# Side-chain review of a minibinder against an opacity protein-like surface antigen

Target, an opacity protein-like surface antigen from Spiribacter (possibly one domain of it): MPSAKHLPLALALMTTTAPTMAANAGDAYVGGGFTRTSYDEQGAPEFNPSALIGRLGYYVTDNIAVEGRLGFGLSSDETSARLNGMNVTGELDIERLAGAYAVAHLPVTGAMSVYGLAGFSYAEAEITASAGGLSGSLTRDDTGFSYGVGAQAGLTEAISGYVEWASYLDQDAYEATGITIGASYGF

Starting minibinder, 66 residues: SSLEKLARIFMFIFGPDYKVDVDEIIEKGKEEGDEKKMIEELKKLTEKHLDNFDFFKKFFDQLLNQ

Co-folded model of the target and the binder:
Amino acid sequence: MPSAKHLPLALALMTTTAPTMAANAGDAYVGGGFTRTSYDEQGAPEFNPSALIGRLGYYVTDNIAVEGRLGFGLSSDETSARLNGMNVTGELDIERLAGAYAVAHLPVTGAMSVYGLAGFSYAEAEITASAGGLSGSLTRDDTGFSYGVGAQAGLTEAISGYVEWASYLDQDAYEATGITIGASYGF
Amino acid sequence: SSLEKLARIFMFIFGPDYKVDVDEIIEKGKEEGDEKKMIEELKKLTEKHLDNFDFFKKFFDQLLNQ
Repeated sequence: MPSAKHLPLALALMTTTAPTMAANAGDAYVGGGFTRTSYDEQGAPEFNPSALIGRLGYYVTDNIAVEGRLGFGLSSDETSARLNGMNVTGELDIERLAGAYAVAHLPVTGAMSVYGLAGFSYAEAEITASAGGLSGSLTRDDTGFSYGVGAQAGLTEAISGYVEWASYLDQDAYEATGITIGASYGF
Repeated sequence: SSLEKLARIFMFIFGPDYKVDVDEIIEKGKEEGDEKKMIEELKKLTEKHLDNFDFFKKFFDQLLNQ
């Protein structure tokens, strides 16, 4: 069954009852979404922990917003290898993500826009190592430049849905990215 | 063997700030075929650089005593 791009859902999103996506300077919004992240460090295993990310934004022009984000981990990811009959495990969990961004929208239809973002993020991650019955953890943090692209569609007059790809941290030895699906409420 | 996967886990545990140091220790251990010495050198690196020193010392001690 071809399910990811269901025609009935797409048709419902394109109905004339959907609100316009044209924003006005001074409009605000709050939203939240589920993010699956990718932590890709050179020489290390890739980890895909998940998080919830909230966003709060304010349109400084009709198409440009400033936006703050705050995220918290939902699930960790781990990998293991054996040494002398013992499992050695590394695990990554997102503790928190925070950032500030500029978001520029390009309307595509009356109900939909595509957007780009750029800004800065701070992230904390918990790393857990274990072997046999012994385990322990430490927290690492970093800050960096972030960028991304996404699409947003009106679902009701006050609620929009969105999908987004963002690079939150892009450093010399690693990159942390995320794919998010979520919704926002305009007020 | 799972030596290569184990090496990648060690790379992750130490993190990107120590990548060059860890990579050198791991490559030397592969060339010499001496896992015990490799783990001893990683333990020394833990003593110098990681905040949770007592835990990681015990962690590497457990690996060395297997």

The site consists of several target strands and their loops. Binder helix 1 runs from the target's Ser80, Ala81 and Leu83 toward Tyr39, Phe47 and Arg140, while helix 4 lies against Met86 and the stretch from Ala129 to Leu138. All structures and binding outcomes here come from computation, not measurement.

## Helix 1 and the target strands

The entry for K5T + F10L + F12M shows predicted binding deteriorating sharply from the starting design, which is the current lead. The mutant has no reliable placement, so its contacts are unknown. In the lead, binder Phe12 sits among the target's Tyr39, Phe47, Leu92 and Ile127, and a flexible methionine may fill that hydrophobic pocket poorly. Binder Lys5, which hydrogen-bonds to the backbone of target Ser80, and the peripheral Phe10 also change, so the cause is not isolated.

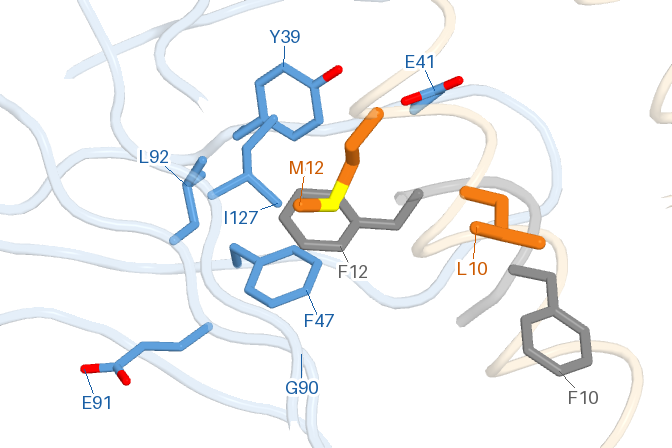
F12M and F10L near target Tyr39, Phe47 and Ile127, with old side chains gray, new ones orange and target residues blue. These views use one predicted model apiece and draw its polar contacts as dashes; the text counts only contacts that most of the models share.

Given S2W + R8F + F14D, the model would expect greatly diminished binding, and it finds no dependable pose. In the lead, binder Ser2 and Arg8 hydrogen-bond to the backbone of target Arg82 and Ala44, and aromatic replacements are unlikely to reproduce those bonds. Binder Phe14 binds target Arg140 through its backbone, so an aspartate there might disturb the fold more than the contact itself.

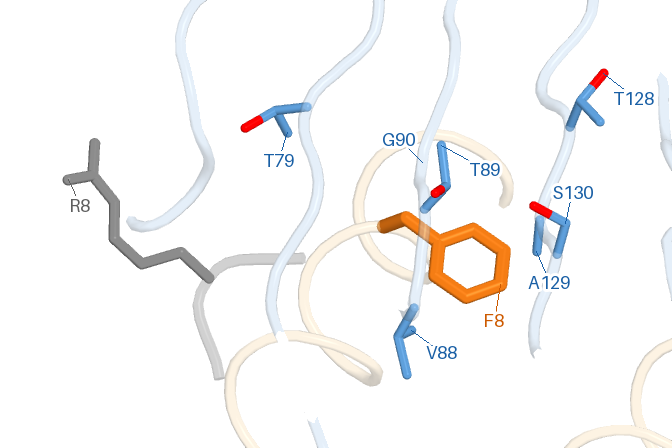
R8F, laid onto the lead's pose, with target Thr79, Val88 and Thr89.

K5E + I9L + K19R appears beneficial to predicted binding, and this mutant becomes the current lead. Binder Glu5 gives up lysine's bond to target Ser80 and only grazes Ala81. Leu9 keeps isoleucine's contacts with target Ser80 and Val88, trading Thr79 and Ala81 for Thr89. On helix 2, Arg19 adds a hydrogen bond to target Gln42, which lysine only touched, and binder Gln62 gains one to the backbone of target Gly132. Arginine's extra donors and leucine's suitability for a helix could both help, but the credit cannot be divided.

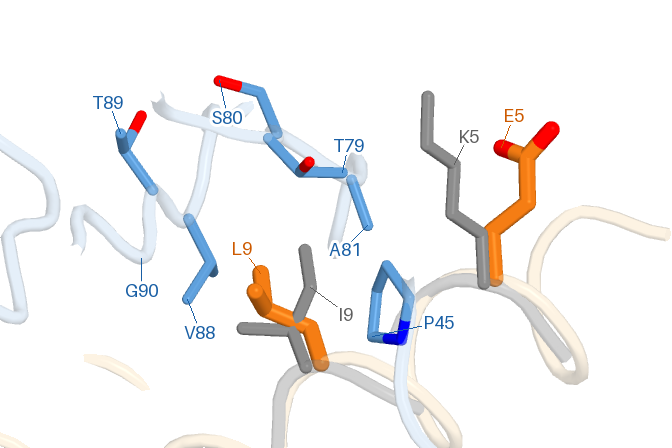
I9L and K5E beside target Ser80, Ala81, Val88 and Thr89.

## Helix 4 and the far end of the site

For M38F + D54G + Q62Y, predicted binding deteriorates steeply and the pose becomes uncertain. Binder Met38 and Asp54 have no lasting target contact in the lead, whereas Gln62 bonds to target Gly132 and rests against Leu134. Tyrosine might forfeit that bond, and glycine at 54 might loosen helix 4.

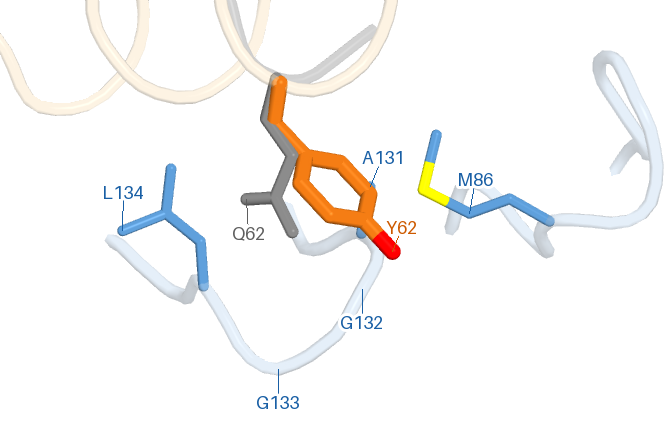
Q62Y, laid onto the lead's pose, with target Met86, Ala131, Gly132 and Leu134.

Given S2D + L6V + Q62Y, the model would expect much weaker binding, with no trustworthy pose. Unprotonated aspartate cannot donate a side-chain hydrogen bond to the backbone of target Arg82 as binder Ser2 can. Binder Leu6 covers target Ala81, Leu83 and Val88, a nonpolar patch that the shorter valine may cover less well. Tyr62 again comes with other swaps, so its own effect is unclear.

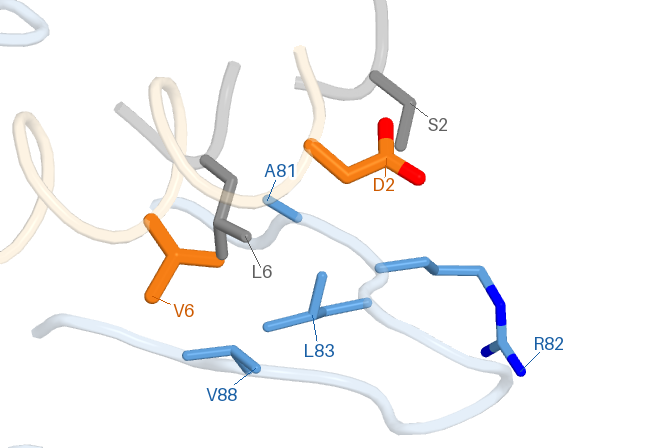
L6V and S2D near target Ala81, Arg82, Leu83 and Val88.

## The helix 1 face and its adjoining loop

L9I + G15N + K58R appears strongly detrimental to predicted binding and leaves the placement unresolved. Binder Leu9 meets target Ser80, Val88 and Thr89, but isoleucine also fits this position in the starting design. Binder Gly15 only skims target Glu41 and Arg140, and Lys58 skims Leu134. The contacts explain little, though the loop after helix 1 may depend on glycine's backbone freedom.

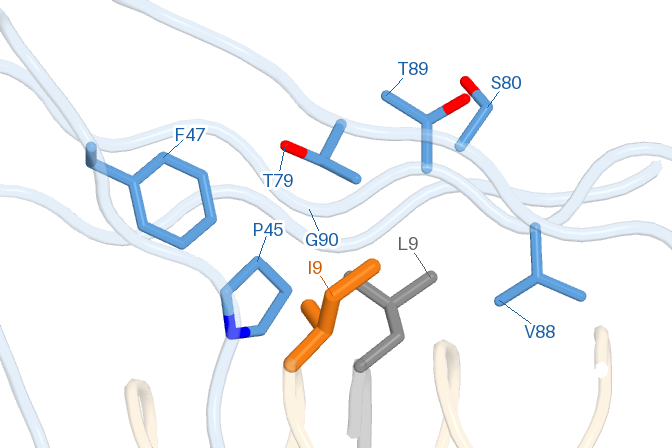
L9I, laid onto the lead's pose, with target Ser80, Val88 and Thr89.

In the entry for E5W + M11L + F14H, modelled binding falls far below the current lead, without a credible pose. Binder Glu5 hardly reaches target Ala81, Met11 lies against the target's Gly43 and Ala44, and Phe14 bonds to Arg140 through its backbone. A bulky tryptophan could crowd the strand, branched leucine could fit the loop less closely, or histidine could weaken the binder's own packing.

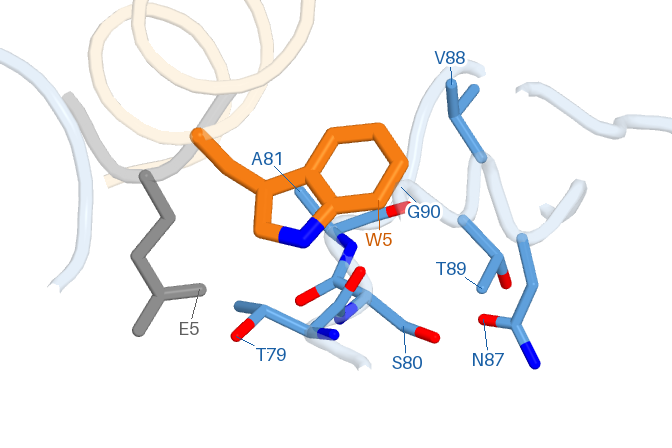
E5W, laid onto the lead's pose, with target Thr79, Ser80 and Ala81.

## Position 62 and the target's Met86–Leu134 patch

Given M38F + L50P + Q62Y, the model would expect greatly improved binding, and this mutant becomes the current lead. Binder Tyr62 loses glutamine's hydrogen bond but spreads across target Met86, Ala131, Gly132 and Leu134, a largely nonpolar surface that suits a ring. Helix 1 also resettles: Leu9 trades target Ser80 for Ala81, Phe10 gains Val88 as Leu6 loses it, and Arg8 leaves Gly43. Neither Phe38 nor Pro50 makes steady target contact.

The earlier M38F + D54G + Q62Y mutant differs from this one only at binder positions 50 and 54. The gap therefore comes from having Pro50, keeping Asp54, or both, perhaps through the shape of helix 4. Tyr62 cannot take the credit alone.

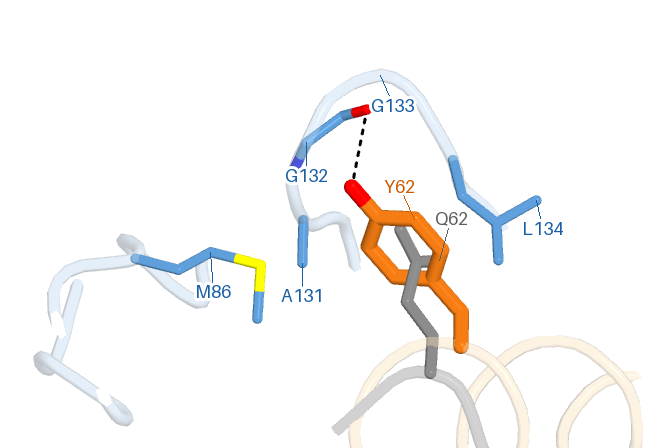
Q62Y against target Met86, Ala131, Gly132 and Leu134.

## The central hydrophobic surface

L9H + P16I + F55L appears very damaging to predicted binding, and no firm pose emerges. Polar histidine replaces binder Leu9 over target Ala81, Val88 and Thr89. Isoleucine removes the rigidity of Pro16 beside target Glu41 and Tyr174, while leucine offers less surface than Phe55 to target Ala129, Gly136 and Leu138. Any of these could contribute.

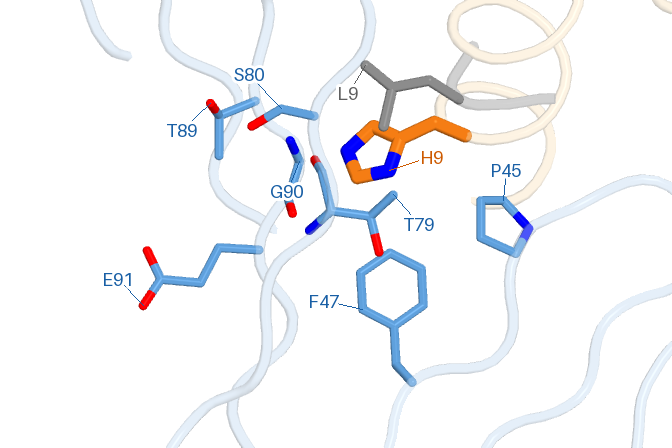
L9H, laid onto the lead's pose, with target Thr79, Thr89 and Gly90.

For L6K + F12P + F55M, predicted binding deteriorates markedly, although a pose survives. Binder Pro12 retains only target Ile127, losing phenylalanine's contacts with Tyr39, Phe47 and Gly90 through Leu92, along with its backbone bond to Arg140. Met55 keeps only target Leu138, and Arg8 loses its bond to Ala44. Lys6 preserves leucine's contacts and adds a bond to the backbone of target Arg82, while binder Glu35 gains one to Asn84. These new bonds apparently cannot offset the lost aromatic packing and proline's likely distortion of helix 1.

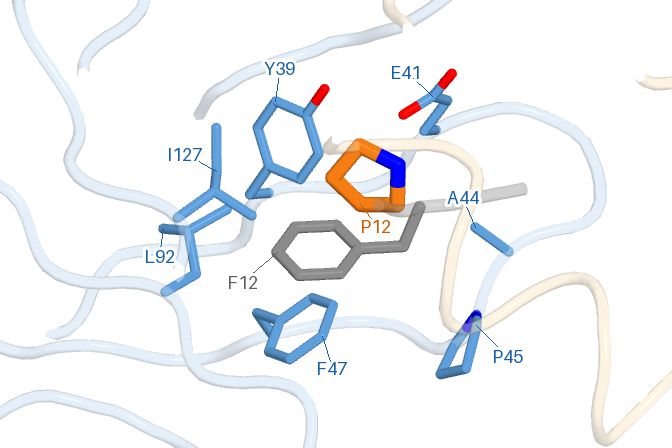
F12P with target Tyr39, Phe47, Leu92 and Ile127.

## Contacts flanking the center

Given G15Y + E41L + Y62R, the model would expect severely diminished binding and cannot settle on a placement. Arginine puts a charge where binder Tyr62 covers target Met86 and Leu134, and tyrosine puts a large ring into the loop at binder Gly15. Either could be costly. The binder's own Glu41, on helix 3, has no steady target contact to lose.

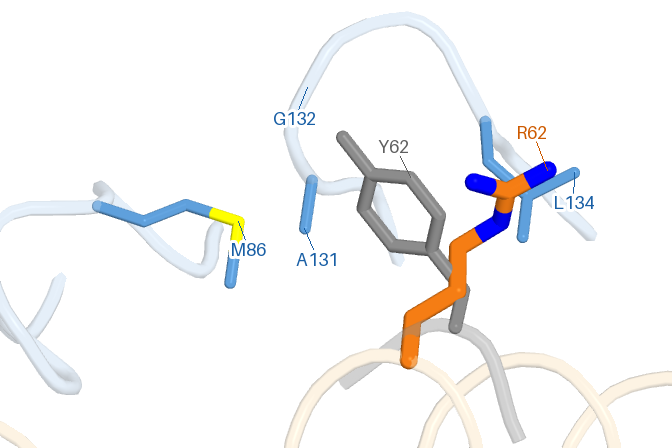
Y62R, laid onto the lead's pose, with target Met86, Ala131 and Leu134.

L6V + D54G + K57L appears highly detrimental to predicted binding, though the mutant keeps a pose. Binder Val6 holds target Ala81 and Leu83 but loses Arg82. Leu9 moves from target Ala81 to Ser80 and Pro16 loses Tyr174, while Glu35 gains a bond to target Asn84 and Phe53 reaches Leu138. Positions 54 and 57 stay off the interface, so these modest shifts hardly explain the drop. Valine and glycine both favor helices less than the residues they replace, and each also occurs in an earlier mutant that fares badly.

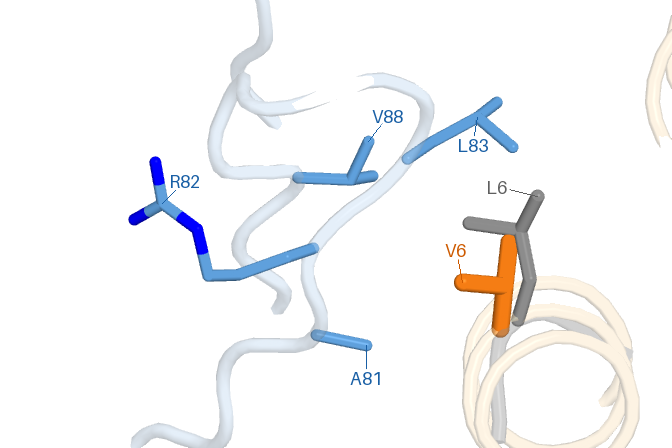
L6V beside target Ala81, Arg82 and Leu83.

The entry for L6E + F12V + Y62F shows a large predicted loss, with no dependable pose. Glutamate brings charge to binder Leu6's place beside target Ala81 and Leu83, and valine is probably too small for the pocket Phe12 occupies. Phe62 removes only a hydroxyl, but in this company the value of that group cannot be judged.

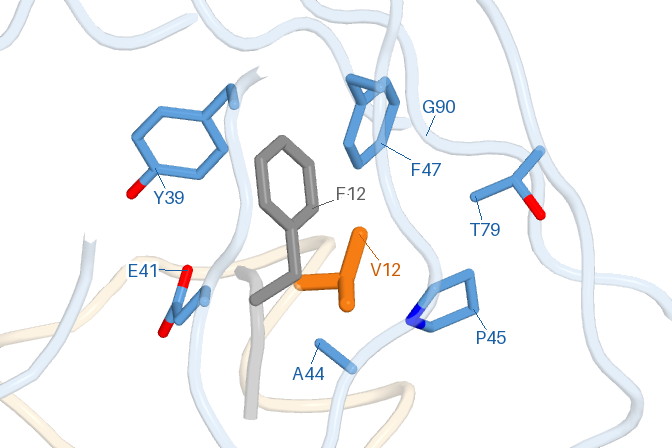
F12V with target Tyr39, Phe47 and Gly90.

## The target's loops and Arg140

Given R8V + E35Y + Q66E, the model would expect far weaker binding, and the placement is uncertain. Valine has no side-chain donor to replace binder Arg8's bond to the backbone of target Ala44, and less reach toward Pro45. Tyrosine adds bulk where binder Glu35 meets target Leu83, and Glu66 adds charge where glutamine touches target Met86.

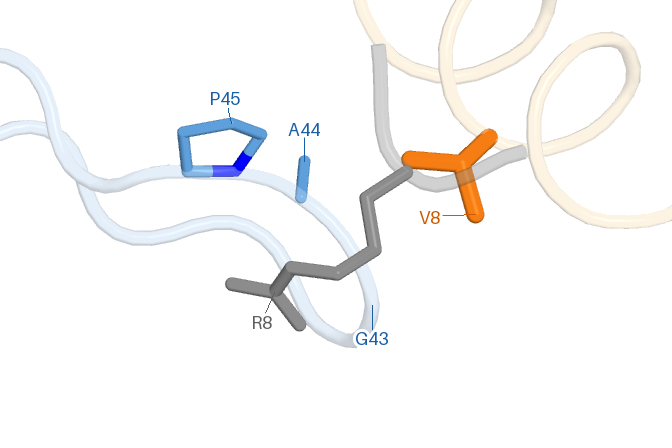
R8V beside target Gly43, Ala44 and Pro45.

I13L + P16L + Y62H appears very unfavorable for predicted binding, with no reliable pose. Binder Ile13 touches target Ala129 and bonds to Arg140 through its backbone, an arrangement that leucine's different branching might shift. Leu16 frees a loop that proline restrains near target Tyr174, and His62 offers a smaller, more polar ring to target Met86 and Leu134.

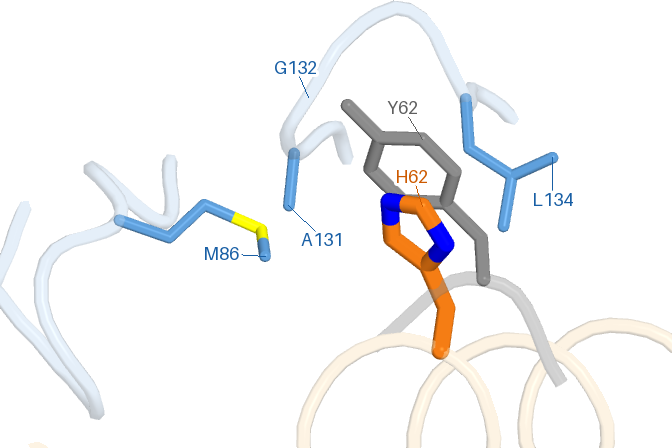
Y62H with target Met86, Ala131, Gly132 and Leu134.

For F14Y + E35Y + F56W, predicted binding deteriorates heavily and the pose is unresolved. The lead's contacts offer little explanation: binder Phe14 reaches target Arg140 through its backbone, Glu35 rests on Leu83, and Phe56 only brushes Leu138. Every swap adds bulk, which may strain the binder's own packing. E35Y recurs here but is never tested alone.

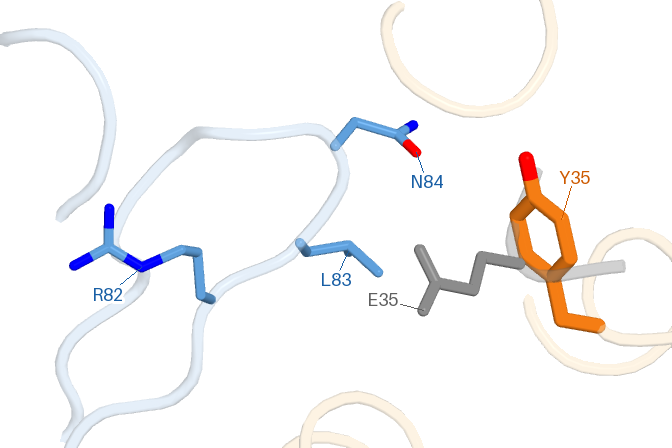
E35Y near target Arg82, Leu83 and Asn84.

## The interface as a whole

The best design carries K5E + I9L + K19R + M38F + L50P + Q62Y. Its interface is confidently modelled, and its predicted binding is far better than that of the start.

Final sequence: SSLEELARLFMFIFGPDYRVDVDEIIEKGKEEGDEKKFIEELKKLTEKHPDNFDFFKKFFDYLLNQ

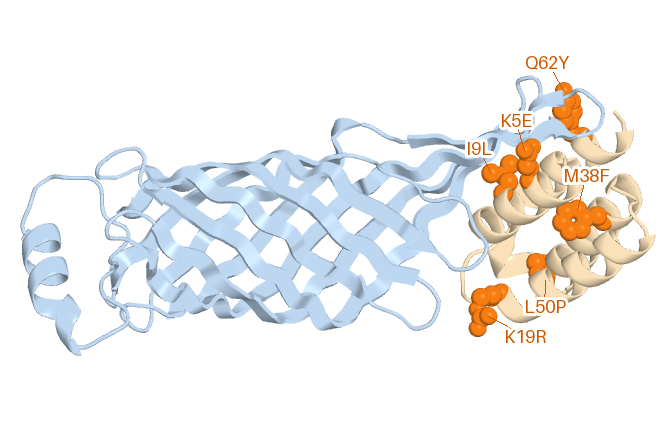
The final complex, with the target pale blue, the binder pale orange and side chains that differ from the start as orange spheres.

The predictions favor a broad hydrophobic face, though every mutant combines swaps, so single-position preferences are inferences. Binder Phe12 fills the target pocket formed by Tyr39, Phe47, Leu92 and Ile127, and all mutants with a nonaromatic residue there fare badly. Leucines at binder positions 6 and 9 suit target Ala81, Leu83 and Val88. On helix 4, Phe55, Phe59 and Tyr62 provide rings for the target surface spanning Met86, Ala129, Ala131, Leu134 and Leu138.

The modelled polar anchors are binder Arg8, bonded to the backbone of target Ala44, and the backbone of binder residues 12 to 14, bonded to target Arg140. The adjoining Gly15 and Pro16 may maintain that geometry. The predictions argue against shrinking the aromatic contacts, adding charge over the nonpolar patches, or putting glycine at binder position 54, and they suggest that residues with no steady target contact can still decide how well a design fares.